Reshaping a minibinder for a Streptomyces YbaB/EbfC protein

The target was a YbaB/EbfC family DNA-binding protein from Streptomyces.

Target sequence: MAEPLEKRLEKAMAELEAVQEAVARTERELREASFAVVSSDRAVRVTVGSQGELAGIEFLEKKYRDMSAQELAASVLEAAKDARLKMNRHVMRAMAPFTEPSADVPELKGFEVDWEKIFGPEVLREDDDRPDQGRAVPVWRDALGEDGED

Starting binder sequence: MKEIIERIIRKLYRKFRREYGPAFDRMLEKYRRSGGSIRLKDPSGNPSLFRQIRIAWAVRHLGLFEKMYEEA

Folding the sequences together gives this model.
Amino acid sequence: MAEPLEKRLEKAMAELEAVQEAVARTERELREASFAVVSSDRAVRVTVGSQGELAGIEFLEKKYRDMSAQELAASVLEAAKDARLKMNRHVMRAMAPFTEPSADVPELKGFEVDWEKIFGPEVLREDDDRPDQGRAVPVWRDALGEDGED
Amino acid sequence: MKEIIERIIRKLYRKFRREYGPAFDRMLEKYRRSGGSIRLKDPSGNPSLFRQIRIAWAVRHLGLFEKMYEEA
């Protein structure tokens, strides 16, 4: 037997409030996130923010002294590309649950997000063959509004 | 019940329009034209991805309330 219309209305209103708050909370946490990636030649560490913006470049162990300008630029671009991919993948994974149908209000179907168009096709692949996770330093923990989880 | 739902719909439309501006109207129009489908694919829009998802849920809820109004 279907629920009375009044009860369905109450559930739908509660769900609206819950989803809006949860998305806003996740957005706030992700806004503070960044990824730092070390280039494969270990010459530079590049940090990008949640929108892919270049937030920092650190030159490591003076390796730049033995590199041409072209080699150094290539290392920065490599690390930035990798950091952007990791950040975009992180955003996608954090937001994907919000695109799914509501368990409490089944009439609220999920919706499609064309992640490939938004972030590019590489975002849909699993971690690549050259994982840089030991060099990538996610700072999103600070953005989670931690209650001292440690 | 029908009158109560109508008031909720009007109040929510004004709230969402005030919060999200023209982006809400654009997504609502696409939703209505597609027969209730929402697809997020345009990264060039001004609203961030988070804002687009919030608008999508607002549009989806408004659509549900409109269906409830028709049922009442």

All structures and outcomes here were computed predictions, not measurements.

Relative to the starting binder, phenylalanine in place of His61 seemed to leave predicted complex formation unaffected. From the binder's third helix, the histidine had formed hydrogen bonds to the backbone of target Ala12 and Leu16. Phenylalanine lost those bonds but still rested against target Glu15, Leu16 and Leu108, suggesting that a well-fitted ring was enough. The starting binder remained the working design, the base for further replacements.

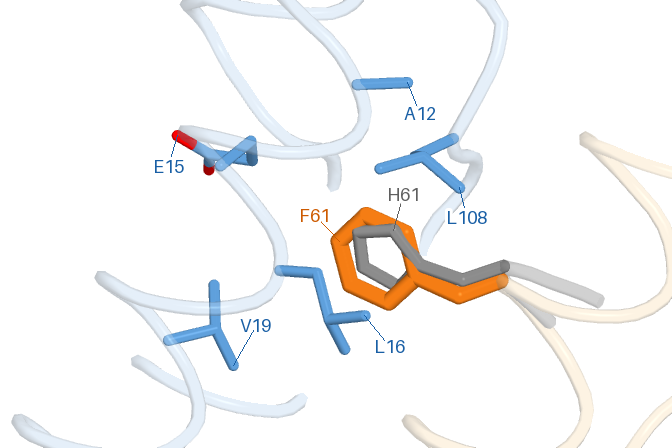
Phenylalanine (orange) in place of binder His61 (gray), with target Ala12, Glu15, Leu16, Val19 and Leu108 in blue. Throughout, dashed lines are the polar contacts of just the one model drawn; the description keeps to bonds found in a majority of the models.

Phenylalanine in place of Leu49 was expected to leave binding as it was. This third-helix leucine touched target Trp115 and Phe119, and the larger ring also reached Met95, Val113 and Ile118. Covering more of that greasy patch brought no evident benefit, so leucine stayed.

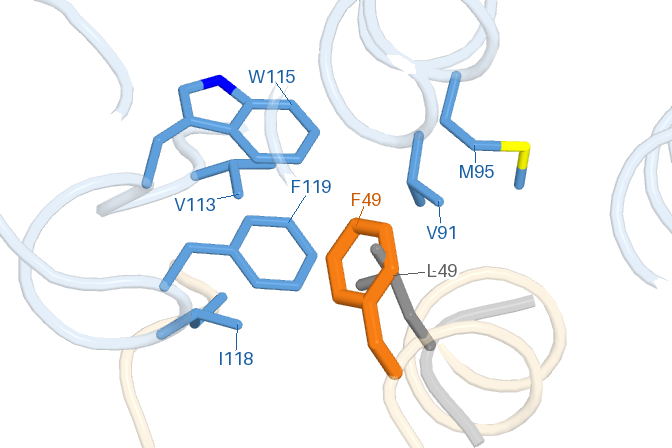
Phenylalanine in place of binder Leu49, among target Met95, Val113, Trp115, Ile118 and Phe119.

Leucine in place of the neighboring Phe50 seemed not to matter for predicted binding. The smaller side chain lost touch with target Thr26 but held on to Glu27, Leu30 and Met95, while binder Leu49 picked up target Ile118. An aromatic ring appeared dispensable here, though the replacement was not adopted.

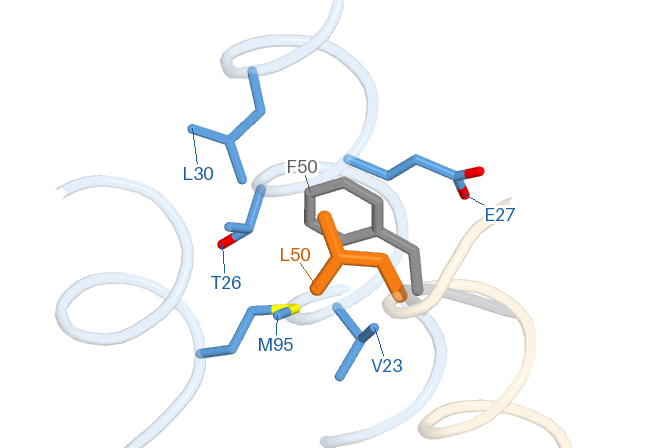
Leucine in place of binder Phe50, near target Thr26, Glu27, Leu30 and Met95.

Compared with the working design, histidine in place of Leu64 was predicted to disfavor complex formation. At this third-helix site, histidine kept the leucine's contacts with target Glu107 and Leu108 and added Val105. The contacts alone did not explain the decline, although a rigid, polar ring may have suited that partly hydrophobic loop poorly. Leucine was retained.

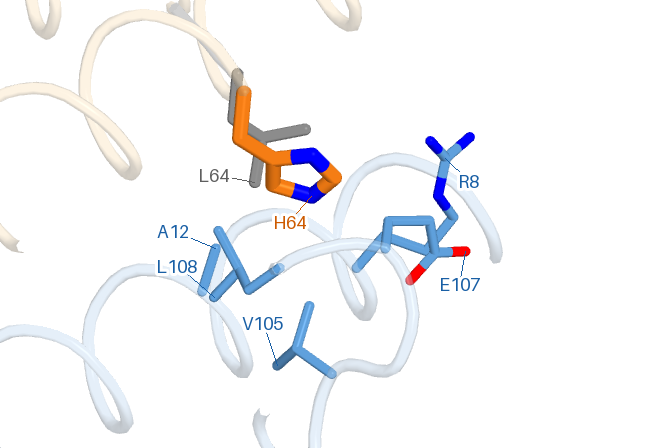
Histidine in place of binder Leu64, beside target Val105, Glu107 and Leu108.

Leucine in place of Asn46 was expected to improve binding. The asparagine, early in the third helix, had no consistent partner on the target, whereas leucine settled against target Val91. Binder Arg60 also gained a hydrogen bond to the backbone of target Gly110. Trading an unengaged polar group for a nonpolar one probably extended the buried hydrophobic surface. This became the working design.

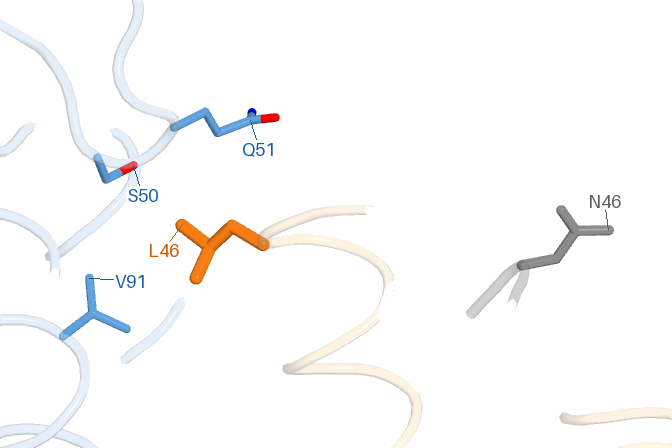
Leucine in place of binder Asn46, near target Ser50, Gln51 and Val91, with the old binder overlaid on the new pose.

Glutamine in place of Arg60, midway along the third helix, seemed to make no difference to modelled binding. It gave up the arginine's packing against target Leu108, Lys109 and Phe111 and leaned on Gly110, but still hydrogen bonded to the backbone of Lys109 and Gly110. A neutral hydrogen bonding group apparently served this loop as well as a charged one. Arginine stayed.

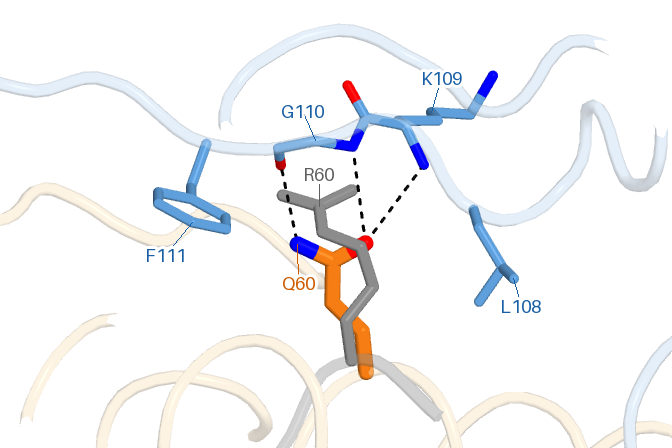
Glutamine in place of binder Arg60, alongside target Leu108, Lys109, Gly110 and Phe111.

Against the working design, alanine in place of Pro43 appeared to leave computed complex formation unchanged. The proline, in a binder loop, had touched target Ile118. Alanine instead met target Trp140 and shared a backbone hydrogen bond with Arg141, while binder Asp42 lost contact with target Lys117. The gains and losses may have cancelled, and proline was kept.

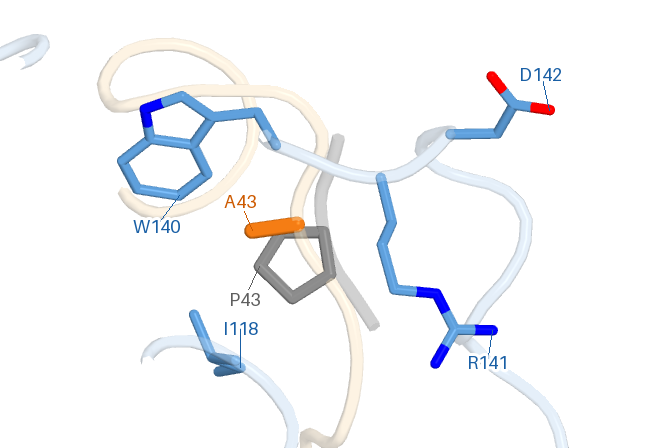
Alanine in place of binder Pro43, with target Ile118, Trp140, Arg141 and Asp142.

Asparagine in place of Glu71 was expected to weaken binding greatly. Near the end of the third helix, the glutamate had formed a salt bridge with target Arg8, and the shorter, neutral asparagine found no lasting contact. Binder Trp57 and Arg60 also lost some contacts with the target loop around Lys109. The charge pair probably anchored this end of the helix, and glutamate remained.

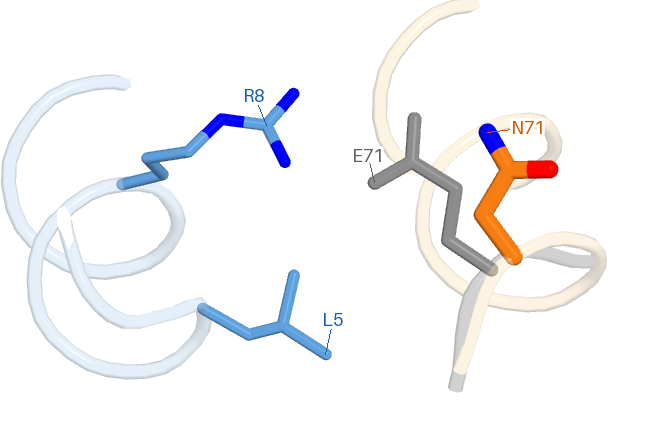
Asparagine in place of binder Glu71, near target Leu5 and Arg8.

Methionine in place of Phe65 seemed to hurt predicted binding. Both side chains reached from the third helix to target Leu9, Ala12 and Met13, but their surroundings shifted. Despite a couple of new contacts nearby, binder Ile5, Leu12 and Trp57 parted from target Leu9, Leu16 and Leu108, respectively. A broad, rigid ring may have organized this packing better than a flexible chain, and the replacement was dropped.

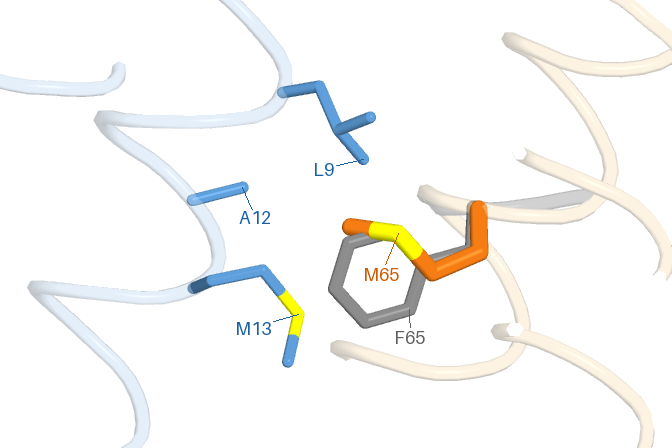
Methionine in place of binder Phe65, facing target Leu9, Ala12 and Met13.

Relative to the working design, valine in place of Phe50 was predicted to leave complex formation about the same. The ring had spanned target Val23, Thr26, Glu27, Leu30 and Met95, while valine reached only Glu27. As with leucine earlier, shrinking this side chain had little effect, suggesting that its broad footprint overstated its importance. The working design kept phenylalanine.

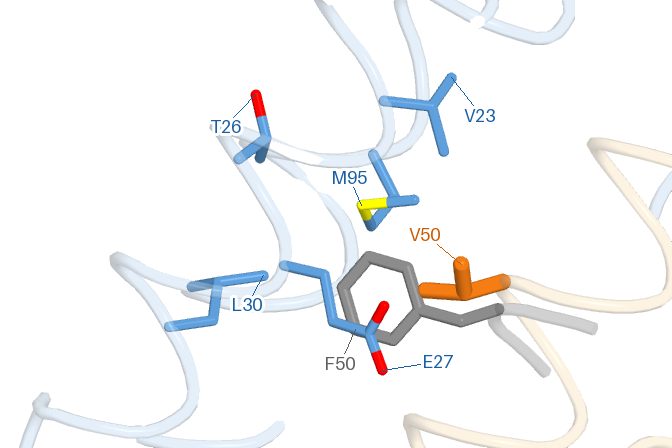
Valine in place of binder Phe50, with target Val23, Thr26, Glu27, Leu30 and Met95.

Phenylalanine in place of Tyr20, in the first helix, was expected to leave binding unchanged. The tyrosine had hydrogen bonded to target Gln20 in the starting complex but had no stable contact in the working design, and phenylalanine only grazed Gln20. The hydroxyl group therefore seemed to contribute little. The replacement was not carried forward.

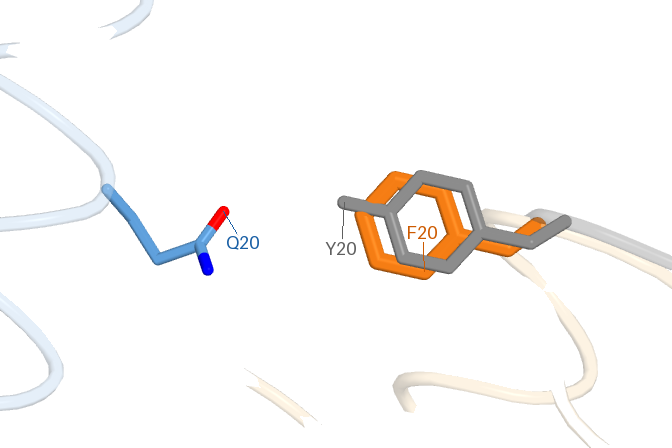
Phenylalanine in place of binder Tyr20, near target Gln20.

Alanine in place of Leu64 seemed not to matter for computed binding. Even this small side chain still touched target Glu107 and Leu108, and amid other nearby shifts, binder Met68 also reached Glu107. Leucine stayed, but its bulk appeared unnecessary. The earlier histidine had more likely introduced an awkward shape or polarity than removed something essential.

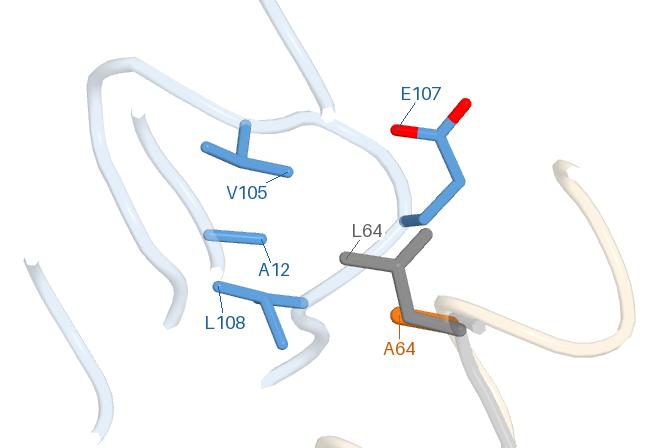
Alanine in place of binder Leu64, with target Ala12, Val105, Glu107 and Leu108.

Compared with the working design, tryptophan in place of Leu46 seemed to leave modelled complex formation unaffected. It kept the contact with target Val91, spread across Glu27, Leu30, Arg31, Ser50 and Gln51, and hydrogen bonded to the Ser50 backbone. Leucine may already have captured most of what a hydrophobic residue could offer here, and it was retained.

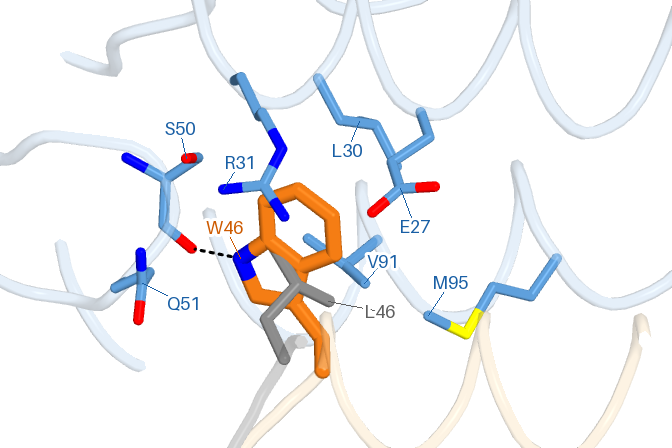
Tryptophan in place of binder Leu46, among target Glu27, Leu30, Arg31, Ser50, Gln51 and Val91.

Arginine in place of Ile5 was expected to weaken binding sharply. This first-helix isoleucine had nestled against target Leu5 and Leu9, whereas arginine merely brushed Leu5. Binder Met1 also lost target Glu6, and binder Ile8 lost target Leu9 and Met13. Putting a charge against that oily surface probably loosened the start of the helix, so isoleucine stayed.

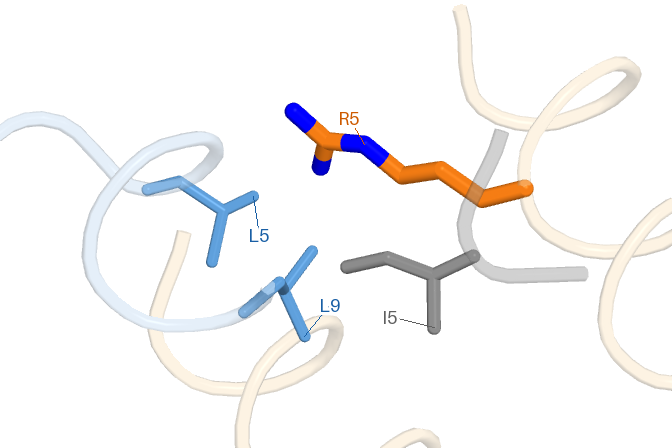
Arginine in place of binder Ile5, beside target Leu5 and Leu9.

Alanine in place of Glu29 seemed to have no bearing on predicted binding. Neither residue engaged the target consistently from this position in the second helix, which probably explained the result. Elsewhere, binder His61 gained a hydrogen bond to the target backbone and binder Arg60 lost one. The working design was unchanged.

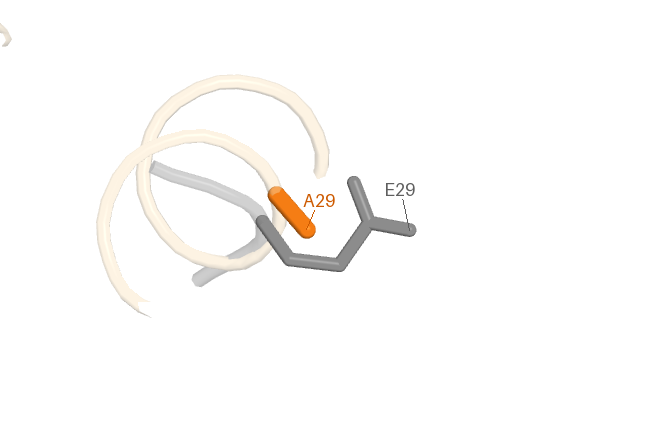
Alanine in place of binder Glu29, with no target residue close enough to show.

Relative to the working design, glutamine in place of Trp57 was predicted to favor complex formation. In the middle of the third helix, glutamine preserved the packing against target Val19 and Phe111 and the hydrogen bond to the Phe98 backbone, while giving up the ring's packing against Phe98 and Leu108. Binder Arg60 now hydrogen bonded to the backbone of target Glu100 and Leu108, releasing Gly110. The slimmer polar side chain may have let this target loop settle more comfortably against the binder. Gln57 joined Leu46 in the working design.

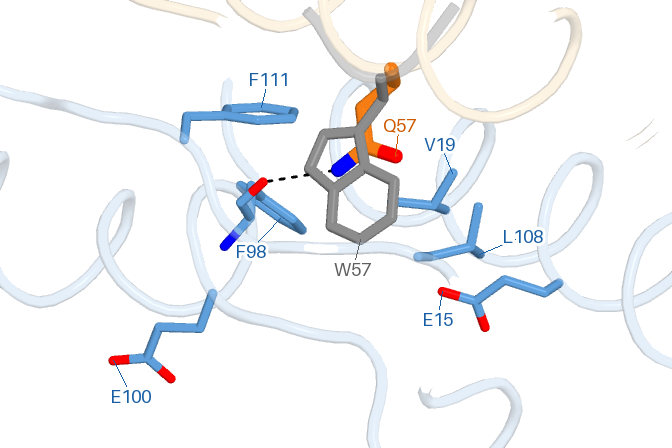
Glutamine in place of binder Trp57, among target Val19, Phe98, Glu100, Leu108 and Phe111.

Tryptophan in place of Ile5 was expected to weaken binding. It touched target Leu5 as well as Leu9, the isoleucine's only partner at this stage. However, binder Ile8 came away from target Leu9 and Met13, and binder Leu12 from target Leu16. The bulky ring may have propped the helices apart, disturbing its neighbors much as arginine had. It was not kept.

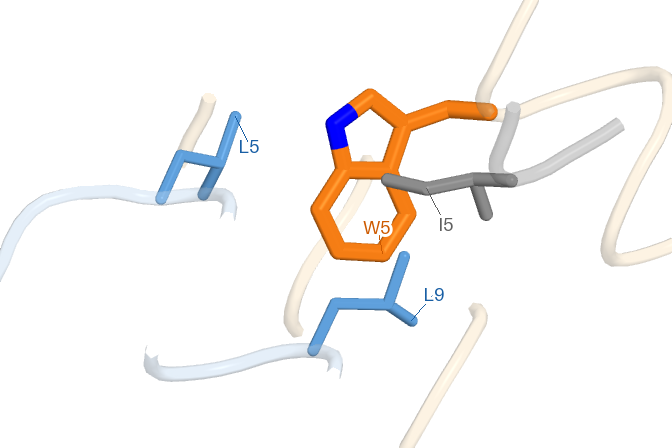
Tryptophan in place of binder Ile5, beside target Leu5 and Leu9.

Asparagine in place of His61 seemed to hurt predicted binding badly. It still touched target Leu16 but lost the hydrogen bond to that residue's backbone, along with the packing against Glu15 and Leu108. Since phenylalanine had been tolerated in the starting binder without any such bond, the likelier cause was the loss of a ring bridging the target's helix and loop. Histidine stayed.

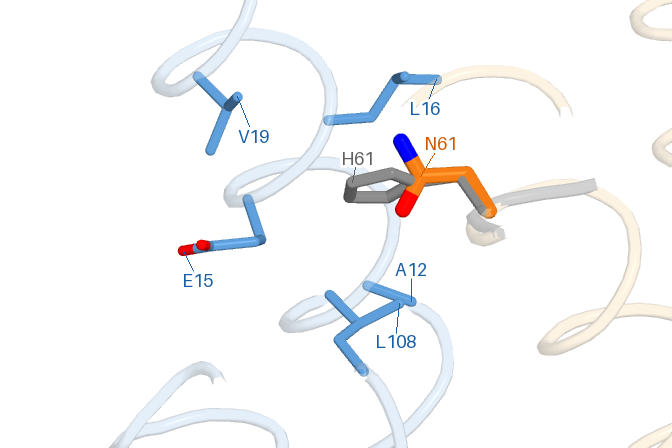
Asparagine in place of binder His61, with target Ala12, Glu15, Leu16, Val19 and Leu108.

The best design overall carried leucine in place of Asn46 and glutamine in place of Trp57. It was predicted to bind far better than the starting binder, and its interface was modelled with confidence.

Final binder sequence: MKEIIERIIRKLYRKFRREYGPAFDRMLEKYRRSGGSIRLKDPSGLPSLFRQIRIAQAVRHLGLFEKMYEEA

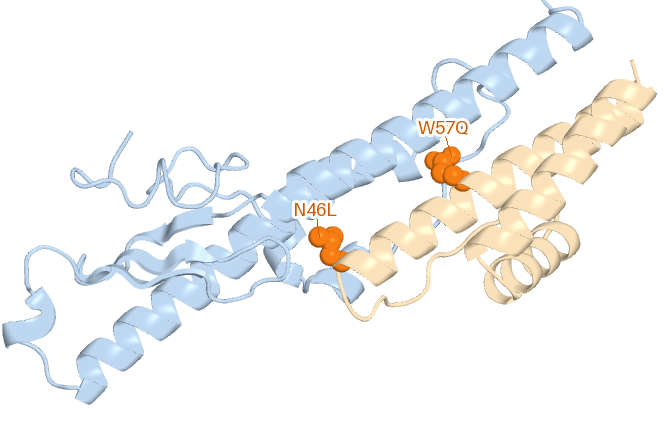
The whole final complex, with the target in pale blue, the binder in pale orange and the changed side chains, Leu46 and Gln57, as orange spheres.

The predictions favored a binder that laid its first and third helices along the target's N-terminal helix, with the third also engaging the loop around target Leu108. Binder position 46 preferred a hydrophobic side chain, and leucine, which finished against target Leu30 and Gln51, was enough. Position 57 did better with glutamine than tryptophan, keeping a hydrogen bond to the target backbone with less bulk. Binder Ile38 and Leu40 also paired with the backbone of target Glu112, though neither was varied.

The binder positions that appeared to carry the interface called for a moderately sized hydrophobic residue at 5, a ring at 61, phenylalanine at 65 and an acidic residue at 71 to meet target Arg8. The replacements to avoid were a positive charge or a bulky ring at 5, a short amide at 61 or 71, histidine at 64 and methionine at 65. Positions 50 and 64 tolerated smaller nonpolar residues, while larger ones at 46 and 49 added contacts without improving predicted binding. Overall, the predictions favored side chains that suited their patch of the target and left their neighbors well packed.